# Side-chain changes in a nanobody designed against a pentatricopeptide repeat protein

The target is a pentatricopeptide repeat-containing protein from a plant of the 50 kb inversion clade.

Target sequence (possibly a single domain): MHGLGSGASIITFLKACKSSEQLKQVHASIIYRGLEQDQFLISLFIPLSHTLSTLSYTSSVFLRVLTPSTFLWNTLIKSHCHNNCFSQTLTVFARMKAHGVLPDTFTYPSVIKAYCTTCMLRKGKSLHGSAFRCGVHRDLYVATSLVNMYGKFEHIADARRVFDGMSKRSVVS

Starting nanobody (numbered sequentially along the chain): QVQLVESGGGLVQPGRSLRLSCAASGYSIKDLIMAWYRQAPGKQRELVASIDFEDDADYADSVKGRFTISRDNGKNTVYLQMNSLKPEDTAVYYCNVAGTDYWGQGTQVTVSS

A model of the two together, with the target as the first chain:
Amino acid sequence: MHGLGSGASIITFLKACKSSEQLKQVHASIIYRGLEQDQFLISLFIPLSHTLSTLSYTSSVFLRVLTPSTFLWNTLIKSHCHNNCFSQTLTVFARMKAHGVLPDTFTYPSVIKAYCTTCMLRKGKSLHGSAFRCGVHRDLYVATSLVNMYGKFEHIADARRVFDGMSKRSVVS
Amino acid sequence: QVQLVESGGGLVQPGRSLRLSCAASGYSIKDLIMAWYRQAPGKQRELVASIDFEDDADYADSVKGRFTISRDNGKNTVYLQMNSLKPEDTAVYYCNVAGTDYWGQGTQVTVSS
């Protein structure tokens, strides 16, 4: 009845998981116990699945979640980005927006890096505008990601503008 | 494994046009970001244009307004339309899956009177 006990035993199994075969056993246990909608468990499964299995398998597990939270979207985005799957990072971001889920301070650094690495400057500048309108442009990690992006594209004035805003934000706060 | 084959290069006079093609096989490009790079002799490879899965494109300043990147997912092919060619555009042009080490072997473009 209370899934917390079942979830706790699966967390123990996840911590011990070291192989693709064990990962599939954990997944089967999640399904058998009816926990496919436990987004905390899925958020722990996703990075492990990238390490021990494939992007395709990881994506299929995520797709079974009916109403992914912002946290779960961010988990998938971060996991794809960490594994250098930059086109897929941006595809997931596009789907997140299409589902009406707003990006936050945990979304932007991965997506900015993905646009930077795939050489999509115009899209990266659009994200800068979005972050500004949402008031998250002052977050240290978001701002640092923007500085790195503009620096790579040799847009020094934009990089300097973001960097100067970090100093002004520090003075104001 | 994605295989990329560029074609359409050649020798042309300044002011003329060429259209480069990059045929991909072994994997669909529909959800990928694709790019064109170029490398002149003795120079580093430089970005020319990139296009995402929503058909939004970015261009290097030196080619903006003259070059157009496009894609045809049905043919699994990316194109680079190169108008108003200049001697400075002389290079080997490479197709790339953006953010990866998947490169074509290149096609030579030479702009010379």

All structures and outcomes described here come from prediction, not from measurement.

## 1. p.Asp56Tyr/p.Gly99Asn

The binder's Asp56, in CDR2, forms salt bridges with target Arg122 and Lys123, while its Gly99, in CDR3, grazes target Phe86, Thr117 and Thr118. Predicted affinity is far lower than for the starting design, which remains the baseline. No reliable binding pose emerges. Tyrosine removes a negative charge beside basic residues and asparagine adds bulk where there was no side chain, so either could be responsible.

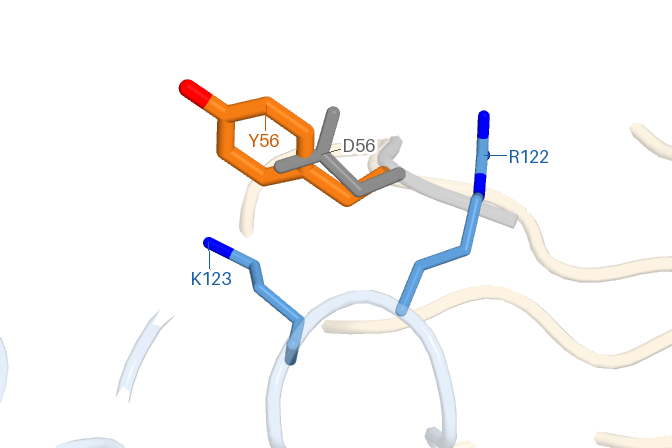
The p.Asp56Tyr change beside target Arg122 and Lys123, with the old side chain in gray, the new one in orange and target residues in blue. Each close-up shows one of several predicted models, with close polar atoms joined by dashes; only those that persist from model to model count as bonds in the text.

## 2. p.Asp31Tyr/p.Asp55Gly

In CDR1, binder Asp31 lightly brushes target Ser87 and Thr91; Asp55, in CDR2, has no lasting contact. The pair is predicted to be beneficial and becomes the baseline. Tyr31 touches the same residues just as lightly, and Gly55 stays clear of the target, so contacts do not explain the gain. Glycine may ease the CDR2 turn, but neither change is tested alone.

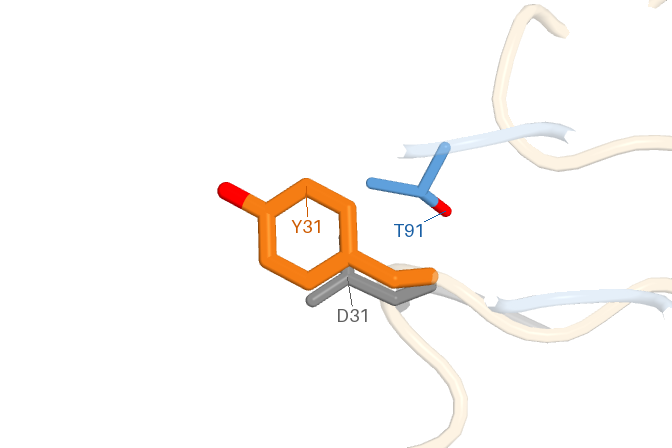
The p.Asp31Tyr change near target Thr91.

## 3. p.Tyr31Arg/p.Ile33Phe

Binder Tyr31 lies at the edge of the interface. Its CDR1 neighbor Ile33 packs against target Thr118 and Met120 and hydrogen-bonds through its backbone to target Ser87. The calculation strongly disfavors this variant and finds no convincing pose. An aromatic ring may be too large for the space isoleucine fills, although the new charge at position 31 could also contribute.

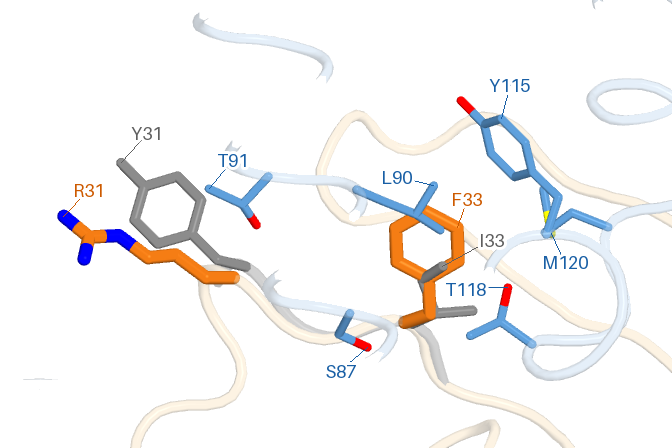
The p.Tyr31Arg/p.Ile33Phe changes with target Ser87, Thr91, Thr118 and Met120.

## 4. p.Ile33Pro/p.Gly99Arg

The binder again gives up Ile33, which rests on target Thr118 and Met120, this time with Gly99, which skims target Phe86 and Thr117. These changes are expected to hurt badly, and the binder cannot be placed with confidence. Proline lacks an amide hydrogen and constrains the backbone, which could disrupt the bond to target Ser87. Arginine may simply not fit at position 99.

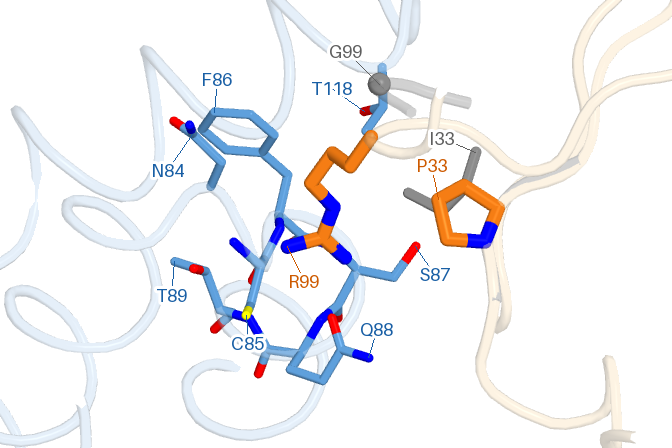
The p.Ile33Pro/p.Gly99Arg changes, overlaid on the baseline pose, near target Phe86, Ser87 and Thr118.

## 5. p.Asp56Tyr/p.Gly99Ile

In the current baseline, binder Asp56 packs and pairs with target Lys123, and Gly99 lies just within reach of target Phe86 and Thr117. The modelled interaction gets much weaker, leaving no dependable pose. A hydrophobic residue at position 99 fares like the polar one in variant 1, but both variants lose the Asp56 charge, so the cause remains ambiguous.

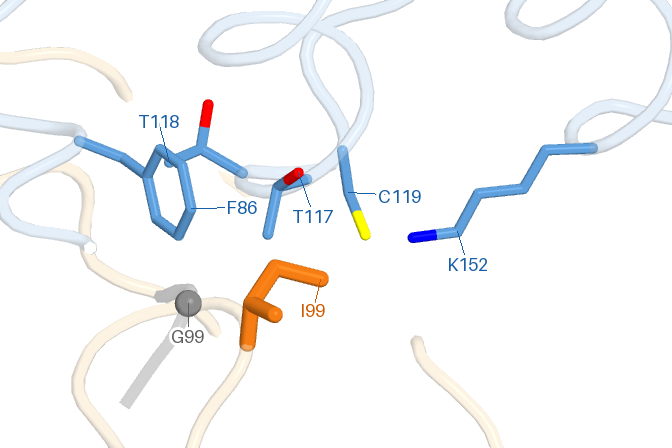
The p.Gly99Ile change, overlaid on the baseline pose, near target Phe86, Thr117 and Thr118.

## 6. p.Leu32Thr/p.Gly99Asn

Binder Leu32, in CDR1, has glancing contact with target Ser87 and Gln88, as Gly99 does with target Phe86 and Thr117. The combination is predicted to be strongly deleterious.

Thr32 makes no steady contact, while Asn99 packs against target Phe86 and Ser87 and hydrogen-bonds to Thr117. Binder Tyr31 now reaches target Ala94, Arg95 and Ala98. However, binder Ile33 loses its bond to target Ser87, and at target Cys119 both the packing of binder Leu47 and the hydrogen bond from Ser50 disappear. The binder appears to shift, perhaps to accommodate asparagine, gaining contacts that do not compensate for those it loses.

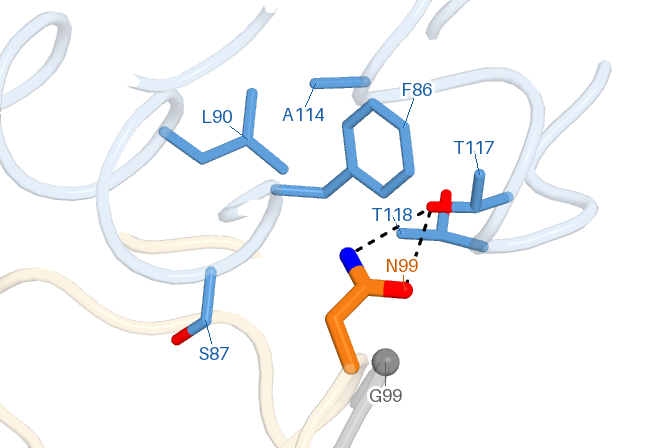
The p.Gly99Asn change near target Phe86, Ser87 and Thr117, with the baseline binder overlaid on the new pose.

## 7. p.Asp52Glu/p.Glu54Gln

Binder Asp52 and Glu54, both in CDR2, form salt bridges with target Lys123, and Asp52 also lies against target Met120. Predicted affinity falls sharply, with no trustworthy pose. Although both changes look conservative, one lengthens a carboxylate side chain and the other removes a charge. The lysine probably needs acids that are both present and accurately placed.

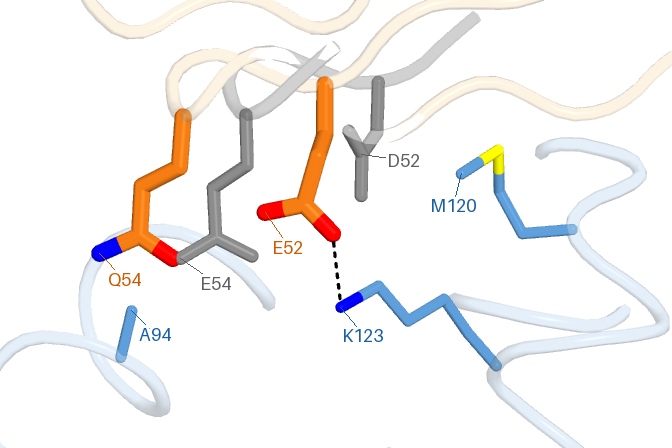
The p.Asp52Glu/p.Glu54Gln changes with target Ala94, Met120 and Lys123.

## 8. p.Tyr27Asn/p.Glu54Tyr

The binder's Tyr27, in CDR1, only grazes target Gln88, whereas its Glu54 pairs with target Lys123. This variant is heavily disfavored by the calculation, and its placement is uncertain. As in variant 7, position 54 loses its charge, a plausible cause, though an effect of Asn27 on the CDR1 loop cannot be excluded.

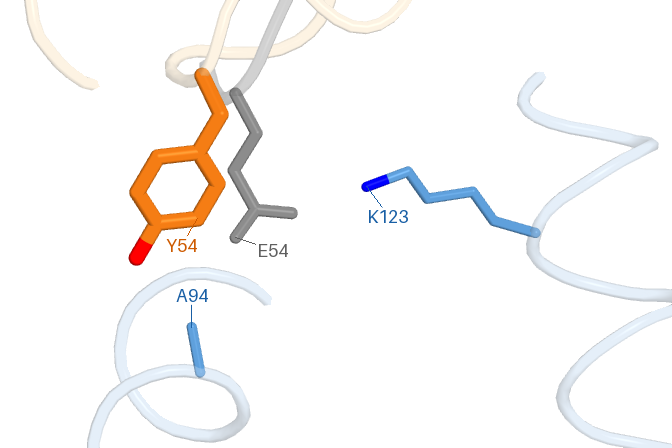
The p.Glu54Tyr change near target Ala94 and Lys123.

## 9. p.Tyr27Arg/p.Ile33Val

Binder Tyr27 is peripheral, near target Gln88, while Ile33 engages target Ser87, Thr118 and Met120. The modelled interaction gets stronger, and both changes pass into the baseline. Arg27 still only brushes target Gln88, and Val33 preserves the backbone bond and the packing. Valine is β-branched and hydrophobic like isoleucine, which probably explains why it is tolerated. The contacts do not reveal which change supplies the gain.

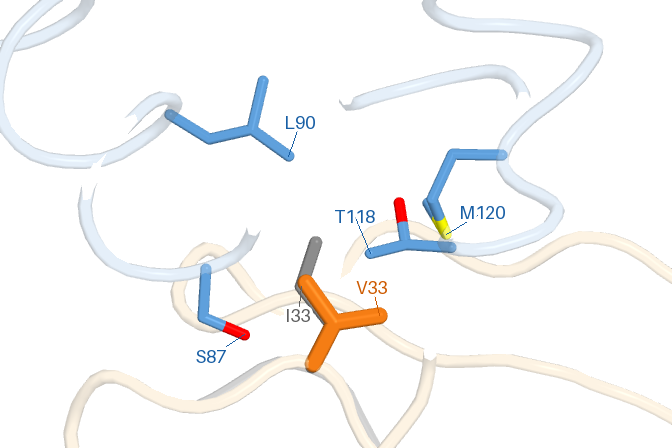
The p.Ile33Val change with target Ser87, Leu90, Thr118 and Met120.

## 10. p.Val33Phe/p.Asp52Glu

Binder Val33 and Asp52 both lean on target Met120; the former also contacts target Ser87 and Thr118, and the latter target Lys123. Predicted affinity is much lower, and no credible pose is obtained. Both replacements are larger and may crowd the methionine. Each has already appeared in a disfavored variant, though never alone.

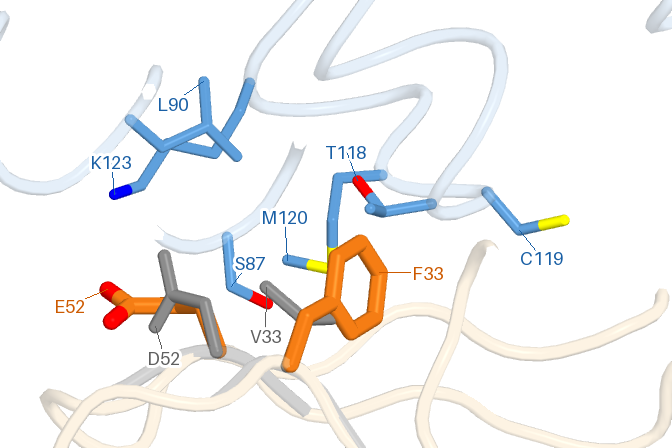
The p.Val33Phe/p.Asp52Glu changes, overlaid on the baseline pose, with target Thr118, Met120 and Lys123.

## 11. p.Tyr31Asp/p.Ala98Pro

Binder Tyr31 skims target Ser87 and Thr91, and binder Ala98, in CDR3, packs against target Thr118. Restoring aspartate while introducing proline is expected to hurt, though less than the preceding variant. Both new residues keep the old contacts, which therefore offer no explanation. A preference for Tyr31 would agree with variant 2, but proline could equally strain CDR3.

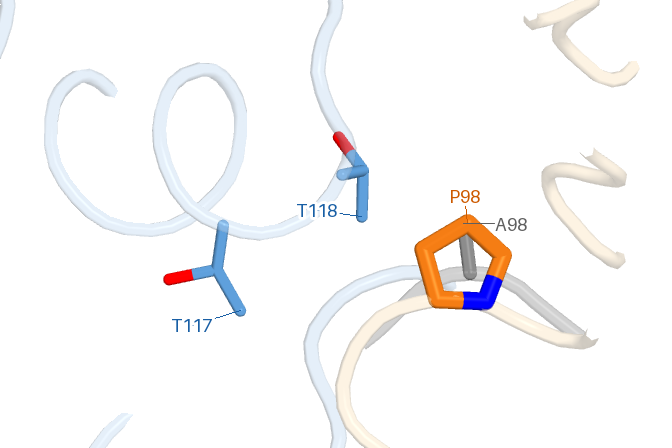
The p.Ala98Pro change beside target Thr117 and Thr118.

## 12. p.Val33Ser/p.Ala98Tyr

Binder Val33 and Ala98 both rest on target Thr118, with Val33 also reaching target Met120 and Ser87. The calculation disfavors the pair by a wide margin and settles on no firm pose. Serine gives up nonpolar surface, while tyrosine greatly enlarges a small contact residue. Either could spoil the fit around the threonine.

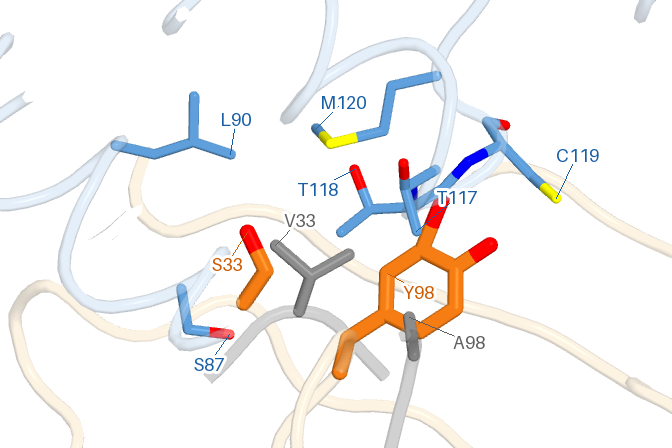
The p.Val33Ser/p.Ala98Tyr changes with target Ser87, Thr118 and Met120.

## 13. p.Phe53Trp/p.Asp58Glu

In CDR2, binder Phe53 covers target Leu90, Thr91 and Ala94 on a helix. Binder Asp58 lies along target Met120, Leu121 and Arg122, hydrogen-bonding to the backbone of the latter two. The variant is predicted to be markedly deleterious. Trp53 loses contact with target Ala94, while Glu58 retains the aspartate's contacts and adds a bond to the target Lys123 backbone. Tryptophan may fit the helix poorly, or the longer acid may be strained; the extra bond does not rescue the pair.

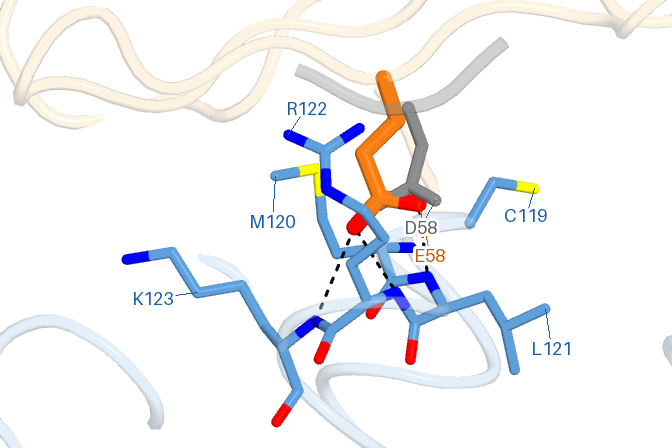
The p.Asp58Glu change along target Met120, Leu121, Arg122 and Lys123.

## 14. p.Ile51Ser/p.Asp52Asn

Binder Ile51, in CDR2, has marginal contact with target Met120, while Asp52 packs against it and pairs with target Lys123. The modelled interaction weakens greatly. Both new residues keep their contact with the methionine, but Asn52 forms no salt bridge, and the unchanged binder Glu54 loses its own. This suggests that the acids around the lysine depend on one another, although Ser51 might also loosen the loop.

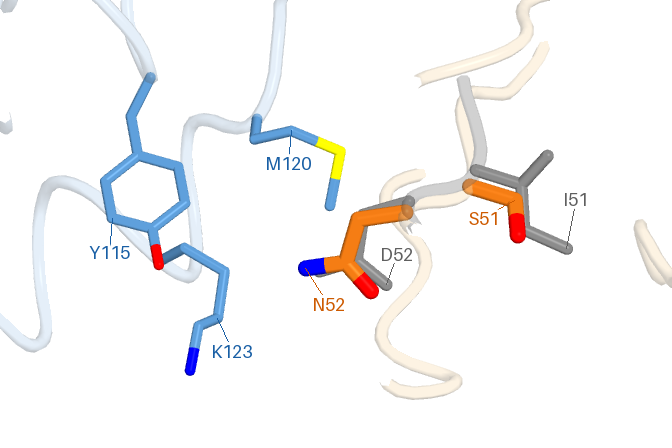
The p.Ile51Ser/p.Asp52Asn changes with target Tyr115, Met120 and Lys123.

## 15. p.Glu54Ile/p.Asp58Ser

Binder Glu54 pairs with target Lys123, and Asp58 binds the backbone of target Leu121 and Arg122. Replacing both is expected to hurt severely, and no well-defined pose results. Isoleucine cannot form a salt bridge and serine may be too short to reach the backbone, so two polar anchors are probably lost together.

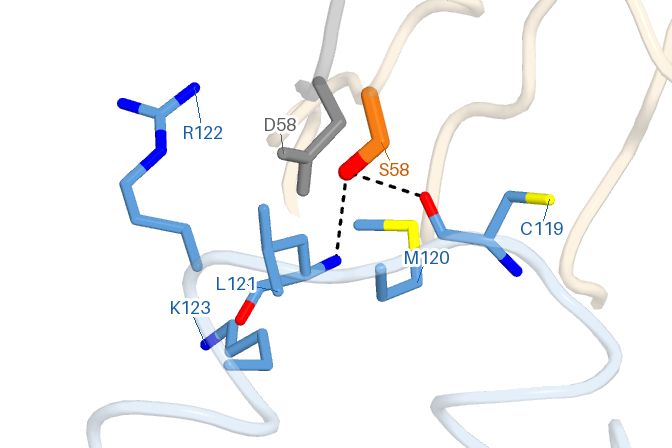
The p.Asp58Ser change near target Met120, Leu121, Arg122 and Lys123.

## The resulting design and what the target favors

The best design is variant 9, which carries p.Tyr27Arg/p.Asp31Tyr/p.Ile33Val/p.Asp55Gly. Its interface is confidently modelled, and its predicted affinity is far higher than at the start.

Final sequence: QVQLVESGGGLVQPGRSLRLSCAASGRSIKYLVMAWYRQAPGKQRELVASIDFEGDADYADSVKGRFTISRDNGKNTVYLQMNSLKPEDTAVYYCNVAGTDYWGQGTQVTVSS

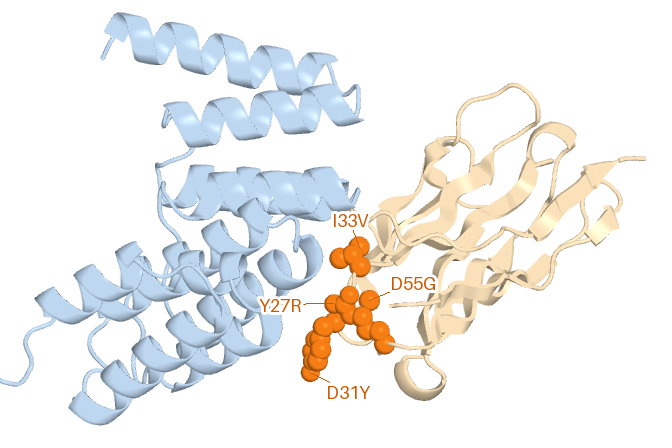
The final complex, with the target in pale blue, the binder in pale orange and side chains that differ from the start as orange spheres.

The predictions favor an acidic CDR2 facing the target's basic patch. Binder Asp52, Glu54 and Asp56 pair with target Lys123, while Asp58 and the backbone of Ala57 hydrogen-bond to the adjoining Leu121–Arg122 segment. Every variant that neutralizes or lengthens one of these acids is disfavored.

The nonpolar contacts appear to need closely matched sizes. The calculation favors valine or isoleucine at binder position 33 against target Thr118 and Met120, alanine at 98 against Thr118, and phenylalanine at 53 against Leu90, Thr91 and Ala94. Framework Leu47 and CDR2 Ser50, neither of them varied, hold target Cys119.

Since changes always come in pairs, these preferences are inferences. The predictions argue against adding a side chain at binder position 99, proline or bulk at 98, and aromatic, polar or proline residues at 33. The favored variants instead alter peripheral binder positions 27, 31 and 55 and make only a conservative change at 33, leaving the central contacts intact.